The starting design was a 118-residue nanobody (VHH) directed against a bacterial tail fiber protein, of which the sequence below may represent a single domain.

Target sequence: MSDTPSGTGCFSDGYIGQVFLFAGTFPPRGTVFAHGQVLSIAQNTALFSLLGTTYGGNGTTTFALPDMRGLEPAGVNYVICLGGIYPARN

Starting nanobody: QVQLVETGGGLVQPGGSLKLSCAASGSLSDMAVVGWYRQAPGKQRELVATMNDYGIIRSEDSVKGRFTISRDNAKNTVYLQMNSLKPEDTAVYYCNAVRVGYGAEDYWGQGTQVTVSS

This is the structural model for those sequences.
Amino acid sequence: MSDTPSGTGCFSDGYIGQVFLFAGTFPPRGTVFAHGQVLSIAQNTALFSLLGTTYGGNGTTTFALPDMRGLEPAGVNYVICLGGIYPARN
Amino acid sequence: QVQLVETGGGLVQPGGSLKLSCAASGSLSDMAVVGWYRQAPGKQRELVATMNDYGIIRSEDSVKGRFTISRDNAKNTVYLQMNSLKPEDTAVYYCNAVRVGYGAEDYWGQGTQVTVSS
């Protein structure tokens, strides 16, 4: 837990790759809606280390986020943290 | 601030081998992910291989079985052993490290040129 908020992360104690529900119409800073987007590996090295190509992408320059549309309750959205704390064993 | 410096690049004939080294100015034990990427002229920076704290290694298909990533935390060094080199492996190779903790921080080296030609 951090007592200093980060302007670049998902939220102060959010893990990279953490998925949560958000009722707003745009994703909070540090997140995107989990819509199966294709991302650059070189620009998202930490997230790629956790997800690999589990949800798609070419595994050389790109990987994909999960597509969670249609799984949401009550018309809210799943969002995924692109930045934040790396969930390391140590 | 961590600085990464790659060495070991050079000119090699097809079928040859090289071992790249990446010296870190700080402790590698603080790095959750280490990796090697490459970029040929006119192409995007491509994954070669990564290694994380969980022991998961990810590499692009064309180098599997030929390239091996490793790290020596006591020497603060990341390695890439490259065997059975092909002309298409010609690129600038970049070392990458990601710090553990609050807000993942990527560090990149300046790169080392590897040229595979007869």

All structures and outcomes described here were computed rather than measured. Residues are numbered sequentially along each chain, not by an antibody convention.

The nanobody engaged the target through its framework as well as its three binding loops (CDRs). Framework residues Tyr37, Arg45, Asn96 and Trp108 covered a helical patch formed by target Ile41, Ala42 and Thr45, while Leu47 lay against target Ile41, Phe48 and Thr60. CDR1 rested on target Ser49 and Tyr86. In CDR2, Tyr54 met the target loop from Pro87 to Arg89, and Arg58 met target Phe48, Ser49 and Gly52. CDR3 reached target Ser12, Thr45 and Ala88.

Each variant was made from, and compared with, the best design so far, termed the reference. Edited positions always belong to the nanobody.

## Variant 1: positions 32, 98 and 102

Ala32 to Gly in CDR1, with Val98 to Gln and Tyr102 to Ala in CDR3, greatly underperformed the starting design in silico. Ala32 had rested against target Tyr86, Val98 had grazed target Thr45 and Ala46, and Tyr102 had contacted target Ser12. The variant could not be placed reliably on the target. Loss of nonpolar surface is a possible cause, but no single edit could be blamed.

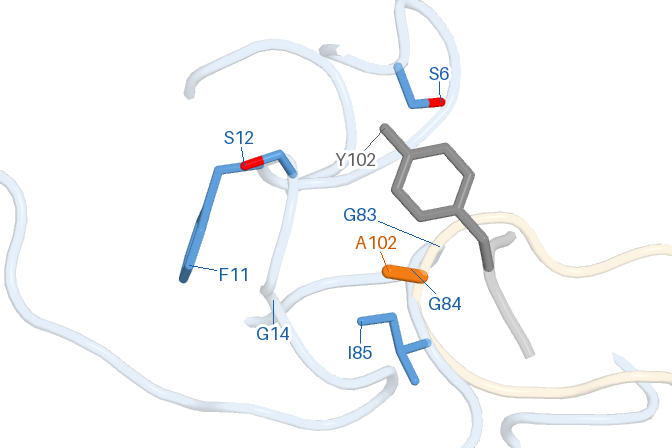
Tyr102 to Ala, with the variant laid onto the earlier design's pose, showing the old side chain in gray, the new one in orange and target residues including Phe11, Ser12 and Ile85 in blue. Here and below, any dashes link polar atoms that lie close in one sampled model; the discussion ignores those that don't recur across predictions.

## Variant 2: positions 102 and 106

With Tyr102 to Leu and Asp106 to Asn, both in CDR3, predicted affinity decreased. Leu102 lay against target Ile85 instead of Ser12, and binder Val100 lost its contact with target Ala88. Asn106 kept the hydrogen bond that aspartate had made to target Thr45, so the cost may have come from altered loop packing or from removing the negative charge.

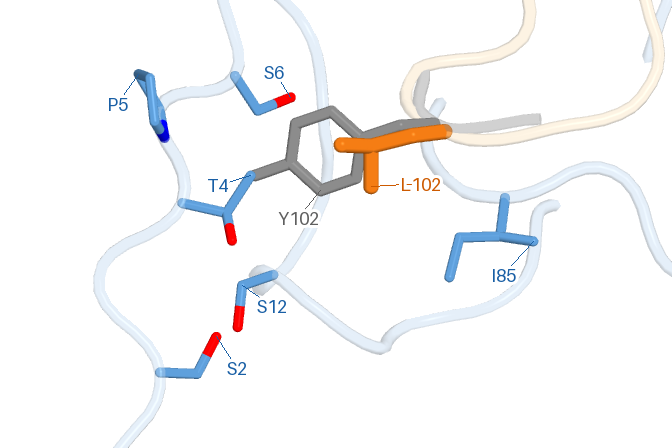
Tyr102 to Leu, with target residues including Ser6, Ser12 and Ile85.

## Variant 3: positions 53 and 54

The CDR2 edits Asp53 to Thr and Tyr54 to Val were computed to be highly unfavorable. Asp53 had lain at the fringe of target Ala88 and Arg89, while Tyr54 had leaned on both and hydrogen-bonded to the backbone of target Pro87. Valine has no hydroxyl for that bond, and threonine removes a negative charge near an arginine. Either might have mattered, but no dependable binding geometry emerged.

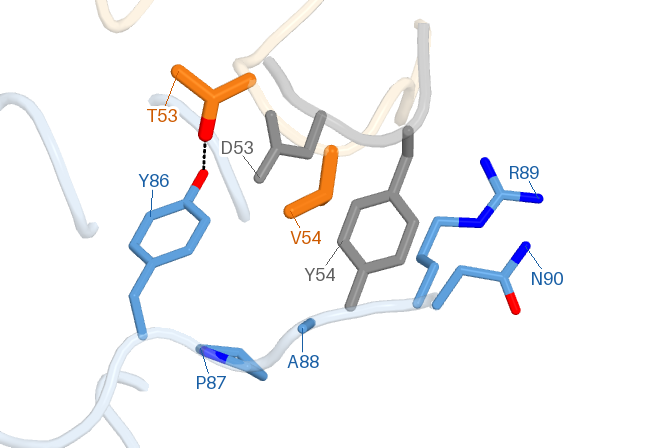
Tyr54 to Val and Asp53 to Thr, beside target Tyr86 through Asn90.

## Variant 4: positions 53 and 106

Asp53 to Ser in CDR2 and Asp106 to Glu in CDR3 were predicted to destabilize the complex severely. The variant's placement was uncertain, leaving its contacts unknown. Serine removed the charge near target Arg89, and the longer glutamate may have fitted poorly where Asp106 had bonded to target Thr45. The starting design remained the reference.

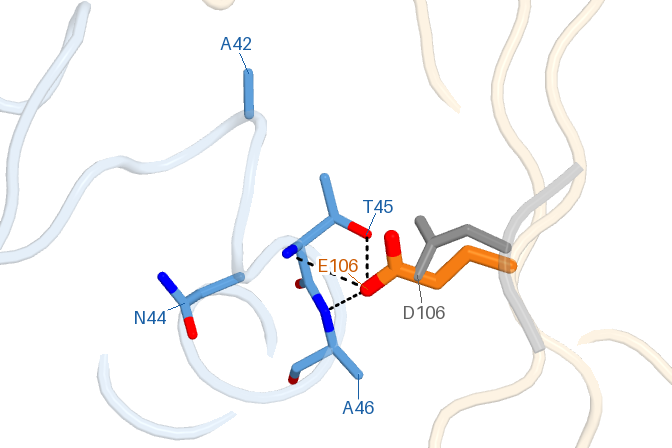
Asp106 to Glu, with target Ala42, Asn44, Thr45 and Ala46.

## Variant 5: positions 100 and 105

A variant carrying Val100 to Tyr and Glu105 to Ser in CDR3 outperformed the reference in silico. Valine had reached only target Ala88, whereas the tyrosine extended along Tyr86, Pro87 and Ala88. Glu105 had lacked a stable partner, and the smaller, neutral serine lightly touched target Ile16 and Ala46. Broader packing or the removal of a charge near nonpolar residues could explain the gain. Both edits were carried forward.

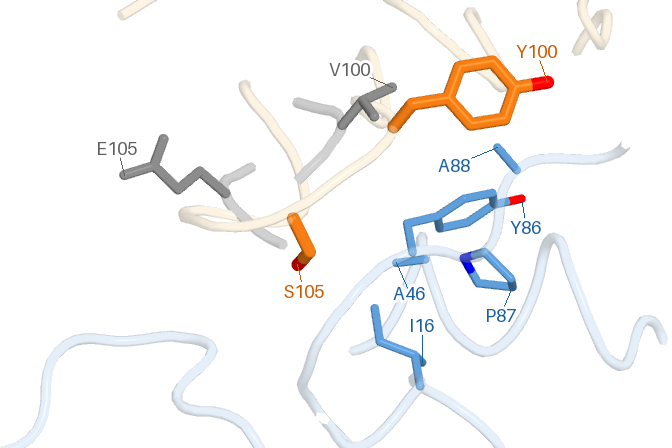
Val100 to Tyr and Glu105 to Ser, with target Ile16, Ala46 and Tyr86 through Ala88.

## Variant 6: positions 52, 54 and 56

Asn52 to Asp, Tyr54 to Arg and Ile56 to Thr, all in CDR2, were together expected to enhance affinity. Asn52 had made no persistent contact, but Asp52 formed a salt bridge with target Arg89. Arg54 lay against that same arginine, as the tyrosine had, despite the like charge. Position 56 had no steady partner before or after. The salt bridge plausibly outweighed any repulsion, and this variant became the reference.

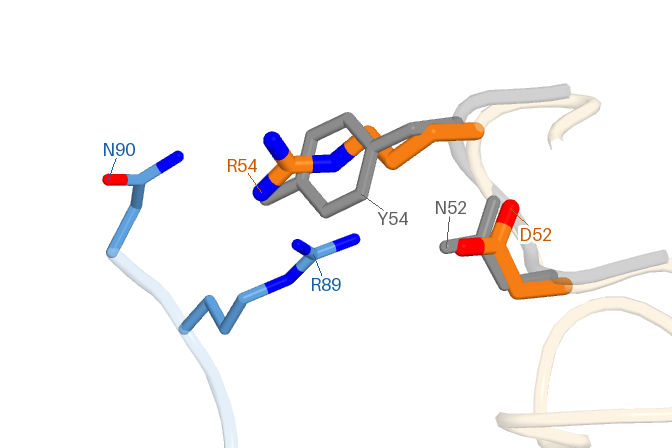
Tyr54 to Arg and Asn52 to Asp, with target Arg89 and Asn90.

## Variant 7: positions 54 and 96

When Arg54 to Met in CDR2 was paired with Asn96 to Asp in the framework, predicted affinity decreased. Methionine removed the like charge beside target Arg89 but kept only a glancing contact with it. Asp96 stayed against target Thr45 and added a hydrogen bond. Elsewhere, a backbone hydrogen bond between binder Gly101 and target Tyr86 disappeared, and the losses apparently exceeded the gains.

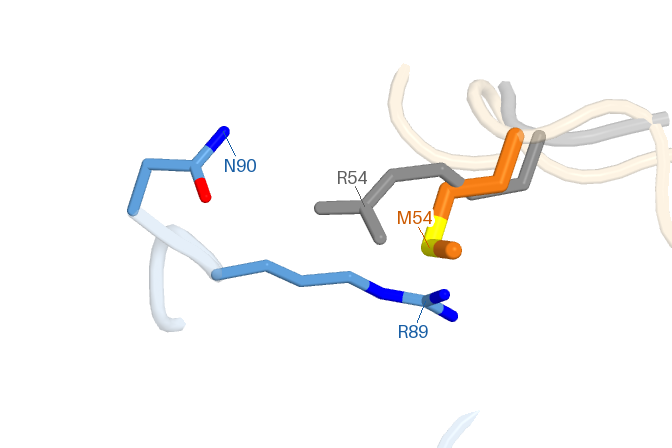
Arg54 to Met, beside target Arg89 and Asn90.

## Variant 8: positions 33 and 106

Val33 to Tyr in CDR1, combined with Asp106 to Asn in CDR3, was computed to be unfavorable. The larger ring met target Ser49, just as valine had. Asn106 preserved the hydrogen bond to target Thr45, and binder Asn96 gained one to the same residue. These contacts did not explain the decline.

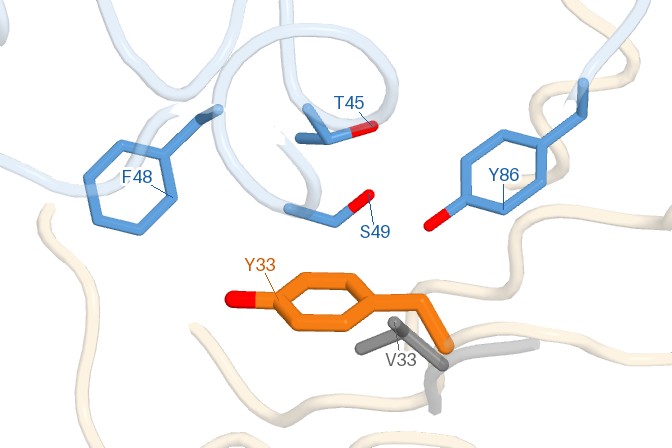
Val33 to Tyr, with target Thr45, Phe48, Ser49 and Tyr86.

## Variant 9: positions 54 and 96

Arg54 to Ile in CDR2 and Asn96 to Lys in the framework were expected to reduce affinity sharply. Isoleucine maintained contact with target Arg89, Lys96 added a hydrogen bond to target Thr45, and binder Arg58 gained one to the backbone of target Ser49. However, the backbone bond from Gly101 to target Tyr86 was again lost. A long, charged residue at the base of CDR3 may have disturbed the loop, although its effect was not isolated.

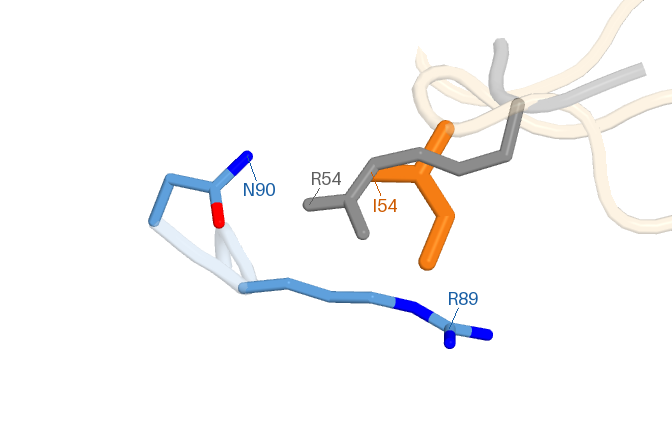
Arg54 to Ile, beside target Arg89 and Asn90.

## Variant 10: positions 100 and 106

The CDR3 pair Tyr100 to Gly and Asp106 to Asn underperformed in silico. Glycine gave up the packing along target Tyr86 through Ala88 and only brushed Tyr86, while binder Tyr102 lost the contact it had by then made with target Ile85. Asn106 still bonded to target Thr45. Reduced packing and a more flexible loop were plausible costs.

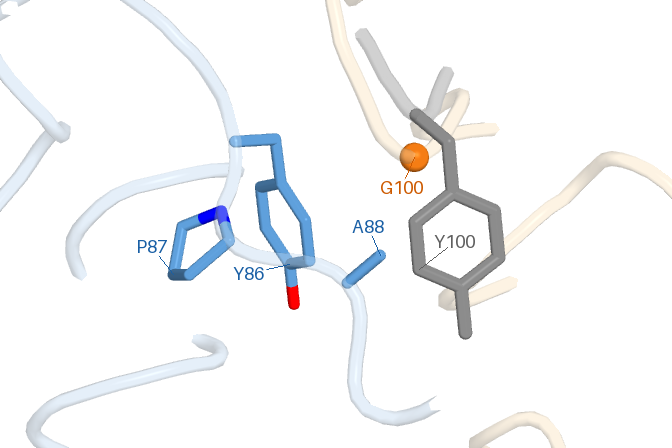
Tyr100 to Gly, with target Tyr86, Pro87 and Ala88.

## Variant 11: positions 100 and 102

Tyr100 to Ile and Tyr102 to Arg, both in CDR3, were predicted to stabilize the complex. Of the target residues Tyr100 had covered, isoleucine retained only Ala88. Arg102 kept the contact with target Ile85 and added a salt bridge to target Asp13, a dual role suited to its long aliphatic stem and charged tip. Binder Arg54 also gained a hydrogen bond to the backbone of target Asn90. The new polar contacts probably more than offset the narrower packing, and this variant became the reference.

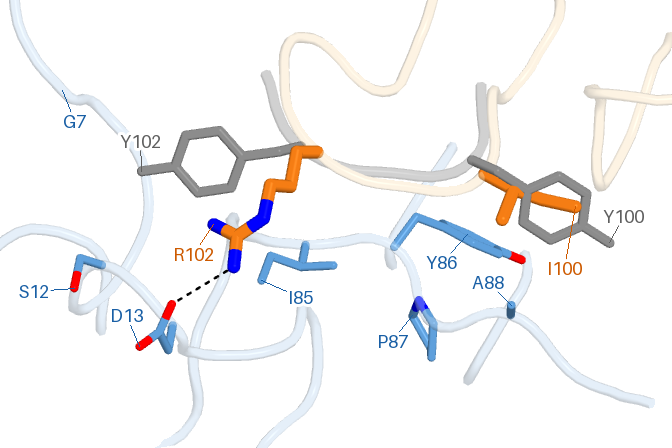
Tyr102 to Arg and Tyr100 to Ile, with target residues including Asp13, Ile85 and Ala88.

## Variant 12: positions 58 and 101

After Arg58 to Asn in CDR2 and Gly101 to Met in CDR3, predicted affinity decreased steeply. The shorter asparagine scarcely reached target Phe48, on which arginine had rested. Met101 lacked glycine's backbone hydrogen bond to target Tyr86. New contacts from binder Glu46 to target Thr60, and from binder Arg102 to target Asp3 (including a salt bridge), evidently did not compensate.

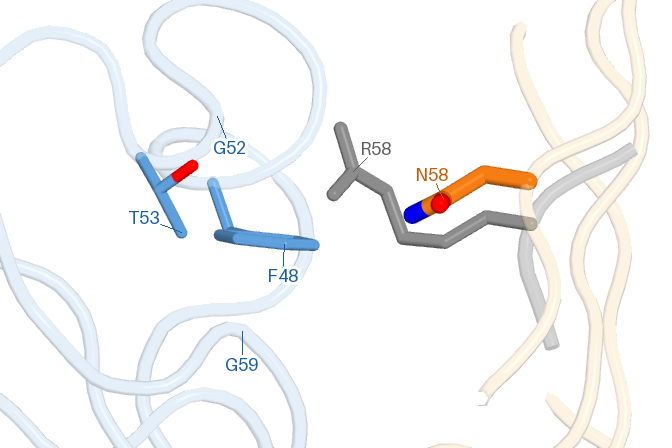
Arg58 to Asn, with target Phe48, Gly52, Thr53 and Gly59.

## Variant 13: positions 101 and 104

Gly101 to Glu and Ala104 to Trp in CDR3 were computed to be strongly unfavorable. Unlike alanine, Trp104 engaged target Ile16, Ala46 and Tyr86 and hydrogen-bonded to the backbone of target Gly84. Yet Glu101 came away from target Tyr86, binder Arg102 left target Asp13 and Ile85, and binder Arg54 lost its bond to target Asn90. Accommodating the larger side chains may have displaced CDR3.

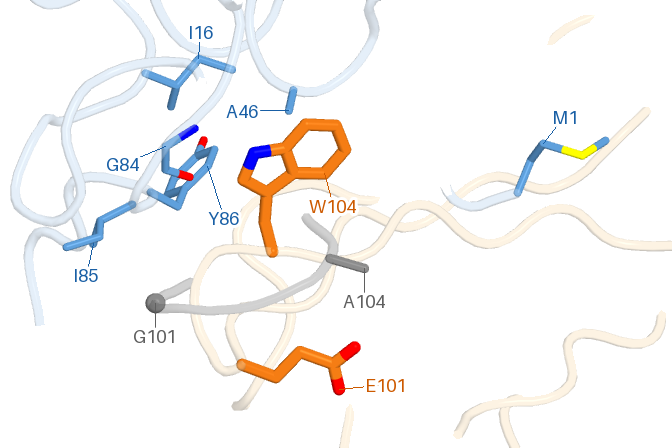
Ala104 to Trp and Gly101 to Glu, with target residues including Ile16, Ala46, Gly84 and Tyr86.

## Variant 14: positions 99 and 101

In CDR3, Arg99 to Gln together with Gly101 to Glu was expected to reduce affinity. Position 99 remained in marginal contact with target Tyr86. Here Glu101 preserved the backbone bond to Tyr86 and also lay against target Ile85 and Ala88. However, binder Arg102 again lost target Asp13 and Ile85, and binder Arg54 its bond to target Asn90, suggesting that the backbone bond alone was insufficient.

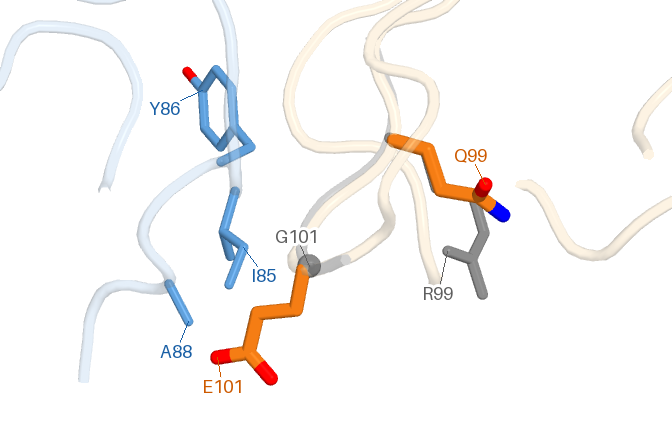
Gly101 to Glu and Arg99 to Gln, with target Ile85, Tyr86 and Ala88.

## Variant 15: positions 101, 102 and 104

The CDR3 edits Gly101 to Ala, Arg102 to Trp and Ala104 to Gly underperformed in silico by a wide margin. Ala101 lost the backbone bond to target Tyr86. Trp102 still covered target Ile85 but could not form the salt bridge to Asp13. Gly104 made only faint contacts around target Ile16 and Tyr86, and binder Glu46 reached target Thr60. The missing polar interactions offered the likeliest explanation.

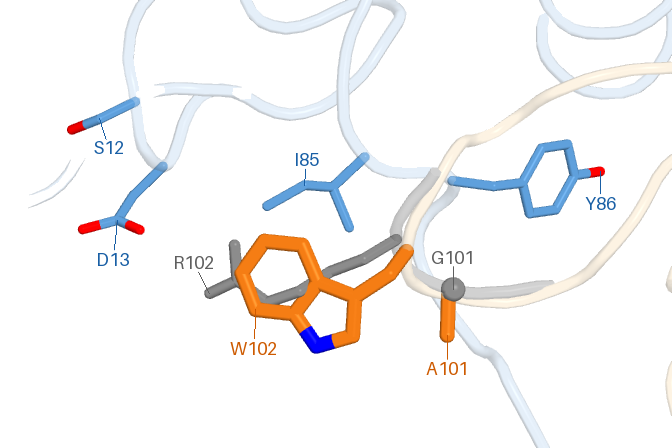
Arg102 to Trp and Gly101 to Ala, with target Ser12, Asp13, Ile85 and Tyr86.

## Variant 16: positions 52 and 96

Asp52 to Gly in CDR2, with Asn96 to Lys in the framework, was predicted to destabilize the complex greatly. Glycine removed the carboxylate that had paired with target Arg89, and lysine placed bulk and charge where asparagine had met target Thr45. Both could have contributed, but the modelled complex was too uncertain to assign new contacts.

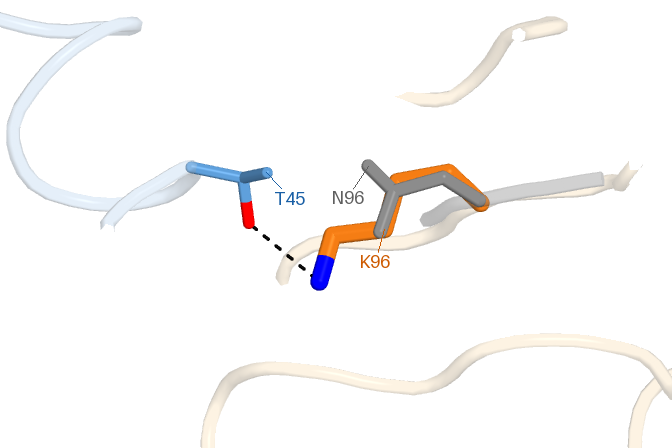
Asn96 to Lys, beside target Thr45.

## Variant 17: positions 96 and 101

With Asn96 to Tyr in the framework and Gly101 to Ala in CDR3, predicted affinity decreased sharply. Tyr96 stayed against target Thr45 and bonded to the backbone of target Ala46, and binder Glu46 and Arg58 gained contacts. Against this, Ala101 lost the backbone bond to target Tyr86, binder Arg45 and Leu47 lost their packing with target Ala42 and Thr60, respectively, and binder Asp53 lost a salt bridge to target Arg89. Such scattered changes suggested that the nanobody had shifted.

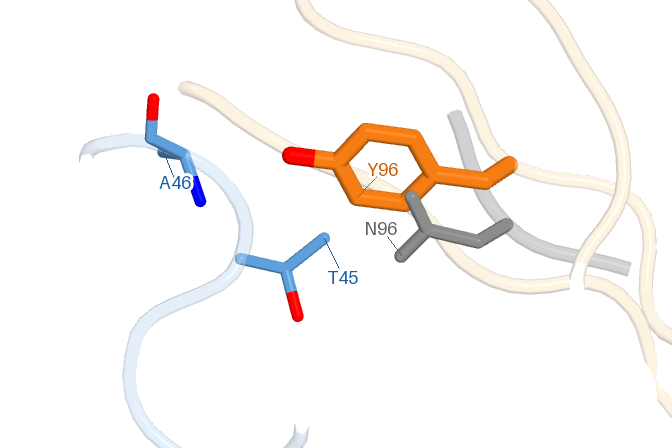
Asn96 to Tyr, with target Thr45 and Ala46.

## Final design and target preferences

Variant 11 was the best design overall and far outperformed the starting nanobody in silico, with a confidently predicted interface. It carried Asn52 to Asp, Tyr54 to Arg, Ile56 to Thr, Val100 to Ile, Tyr102 to Arg and Glu105 to Ser.

Final nanobody: QVQLVETGGGLVQPGGSLKLSCAASGSLSDMAVVGWYRQAPGKQRELVATMDDRGTIRSEDSVKGRFTISRDNAKNTVYLQMNSLKPEDTAVYYCNAVRIGRGASDYWGQGTQVTVSS

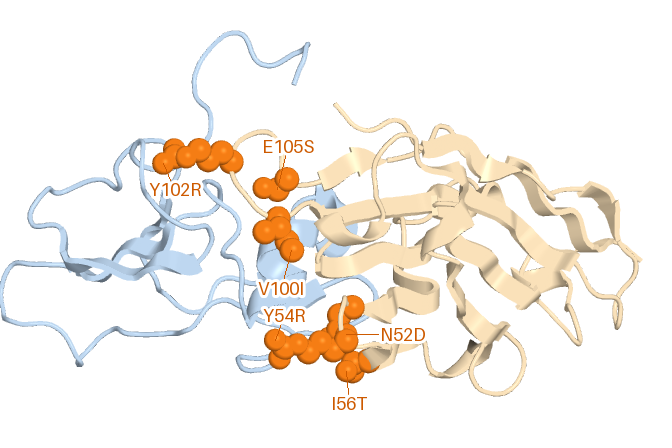
The whole final complex, with the target in pale blue, the binder in pale orange and side chains that differ from the start as orange spheres.

Because edits were always combined, preferences at individual positions are inferences. The predictions favored charge complementarity at the target's loops: acidic residues at binder positions 52 and 53 facing target Arg89, and arginine at 102 spanning target Ile85 and Asp13. They also favored glycine at 101, backbone-bonded to target Tyr86, and a substantial hydrophobic side chain at 100 against target Ala88. Long arginine side chains at 54 and 58 reached target Arg89 and Phe48, respectively. The target's helical patch from Ile41 to Ser49 was held by binder Val33, Tyr37, Arg45, Leu47, Val98 and Trp108, with a compact, neutral Asn96 and a hydrogen-bonding Asp106 at target Thr45.

The predictions disfavored every variant that added a side chain at 101, put charge or bulk at 96, replaced Asp106, or removed an acidic residue at 52 or 53. Added hydrogen bonds or aromatic packing brought no predicted benefit when CDR3 lost its hold on target Tyr86 or Asp13.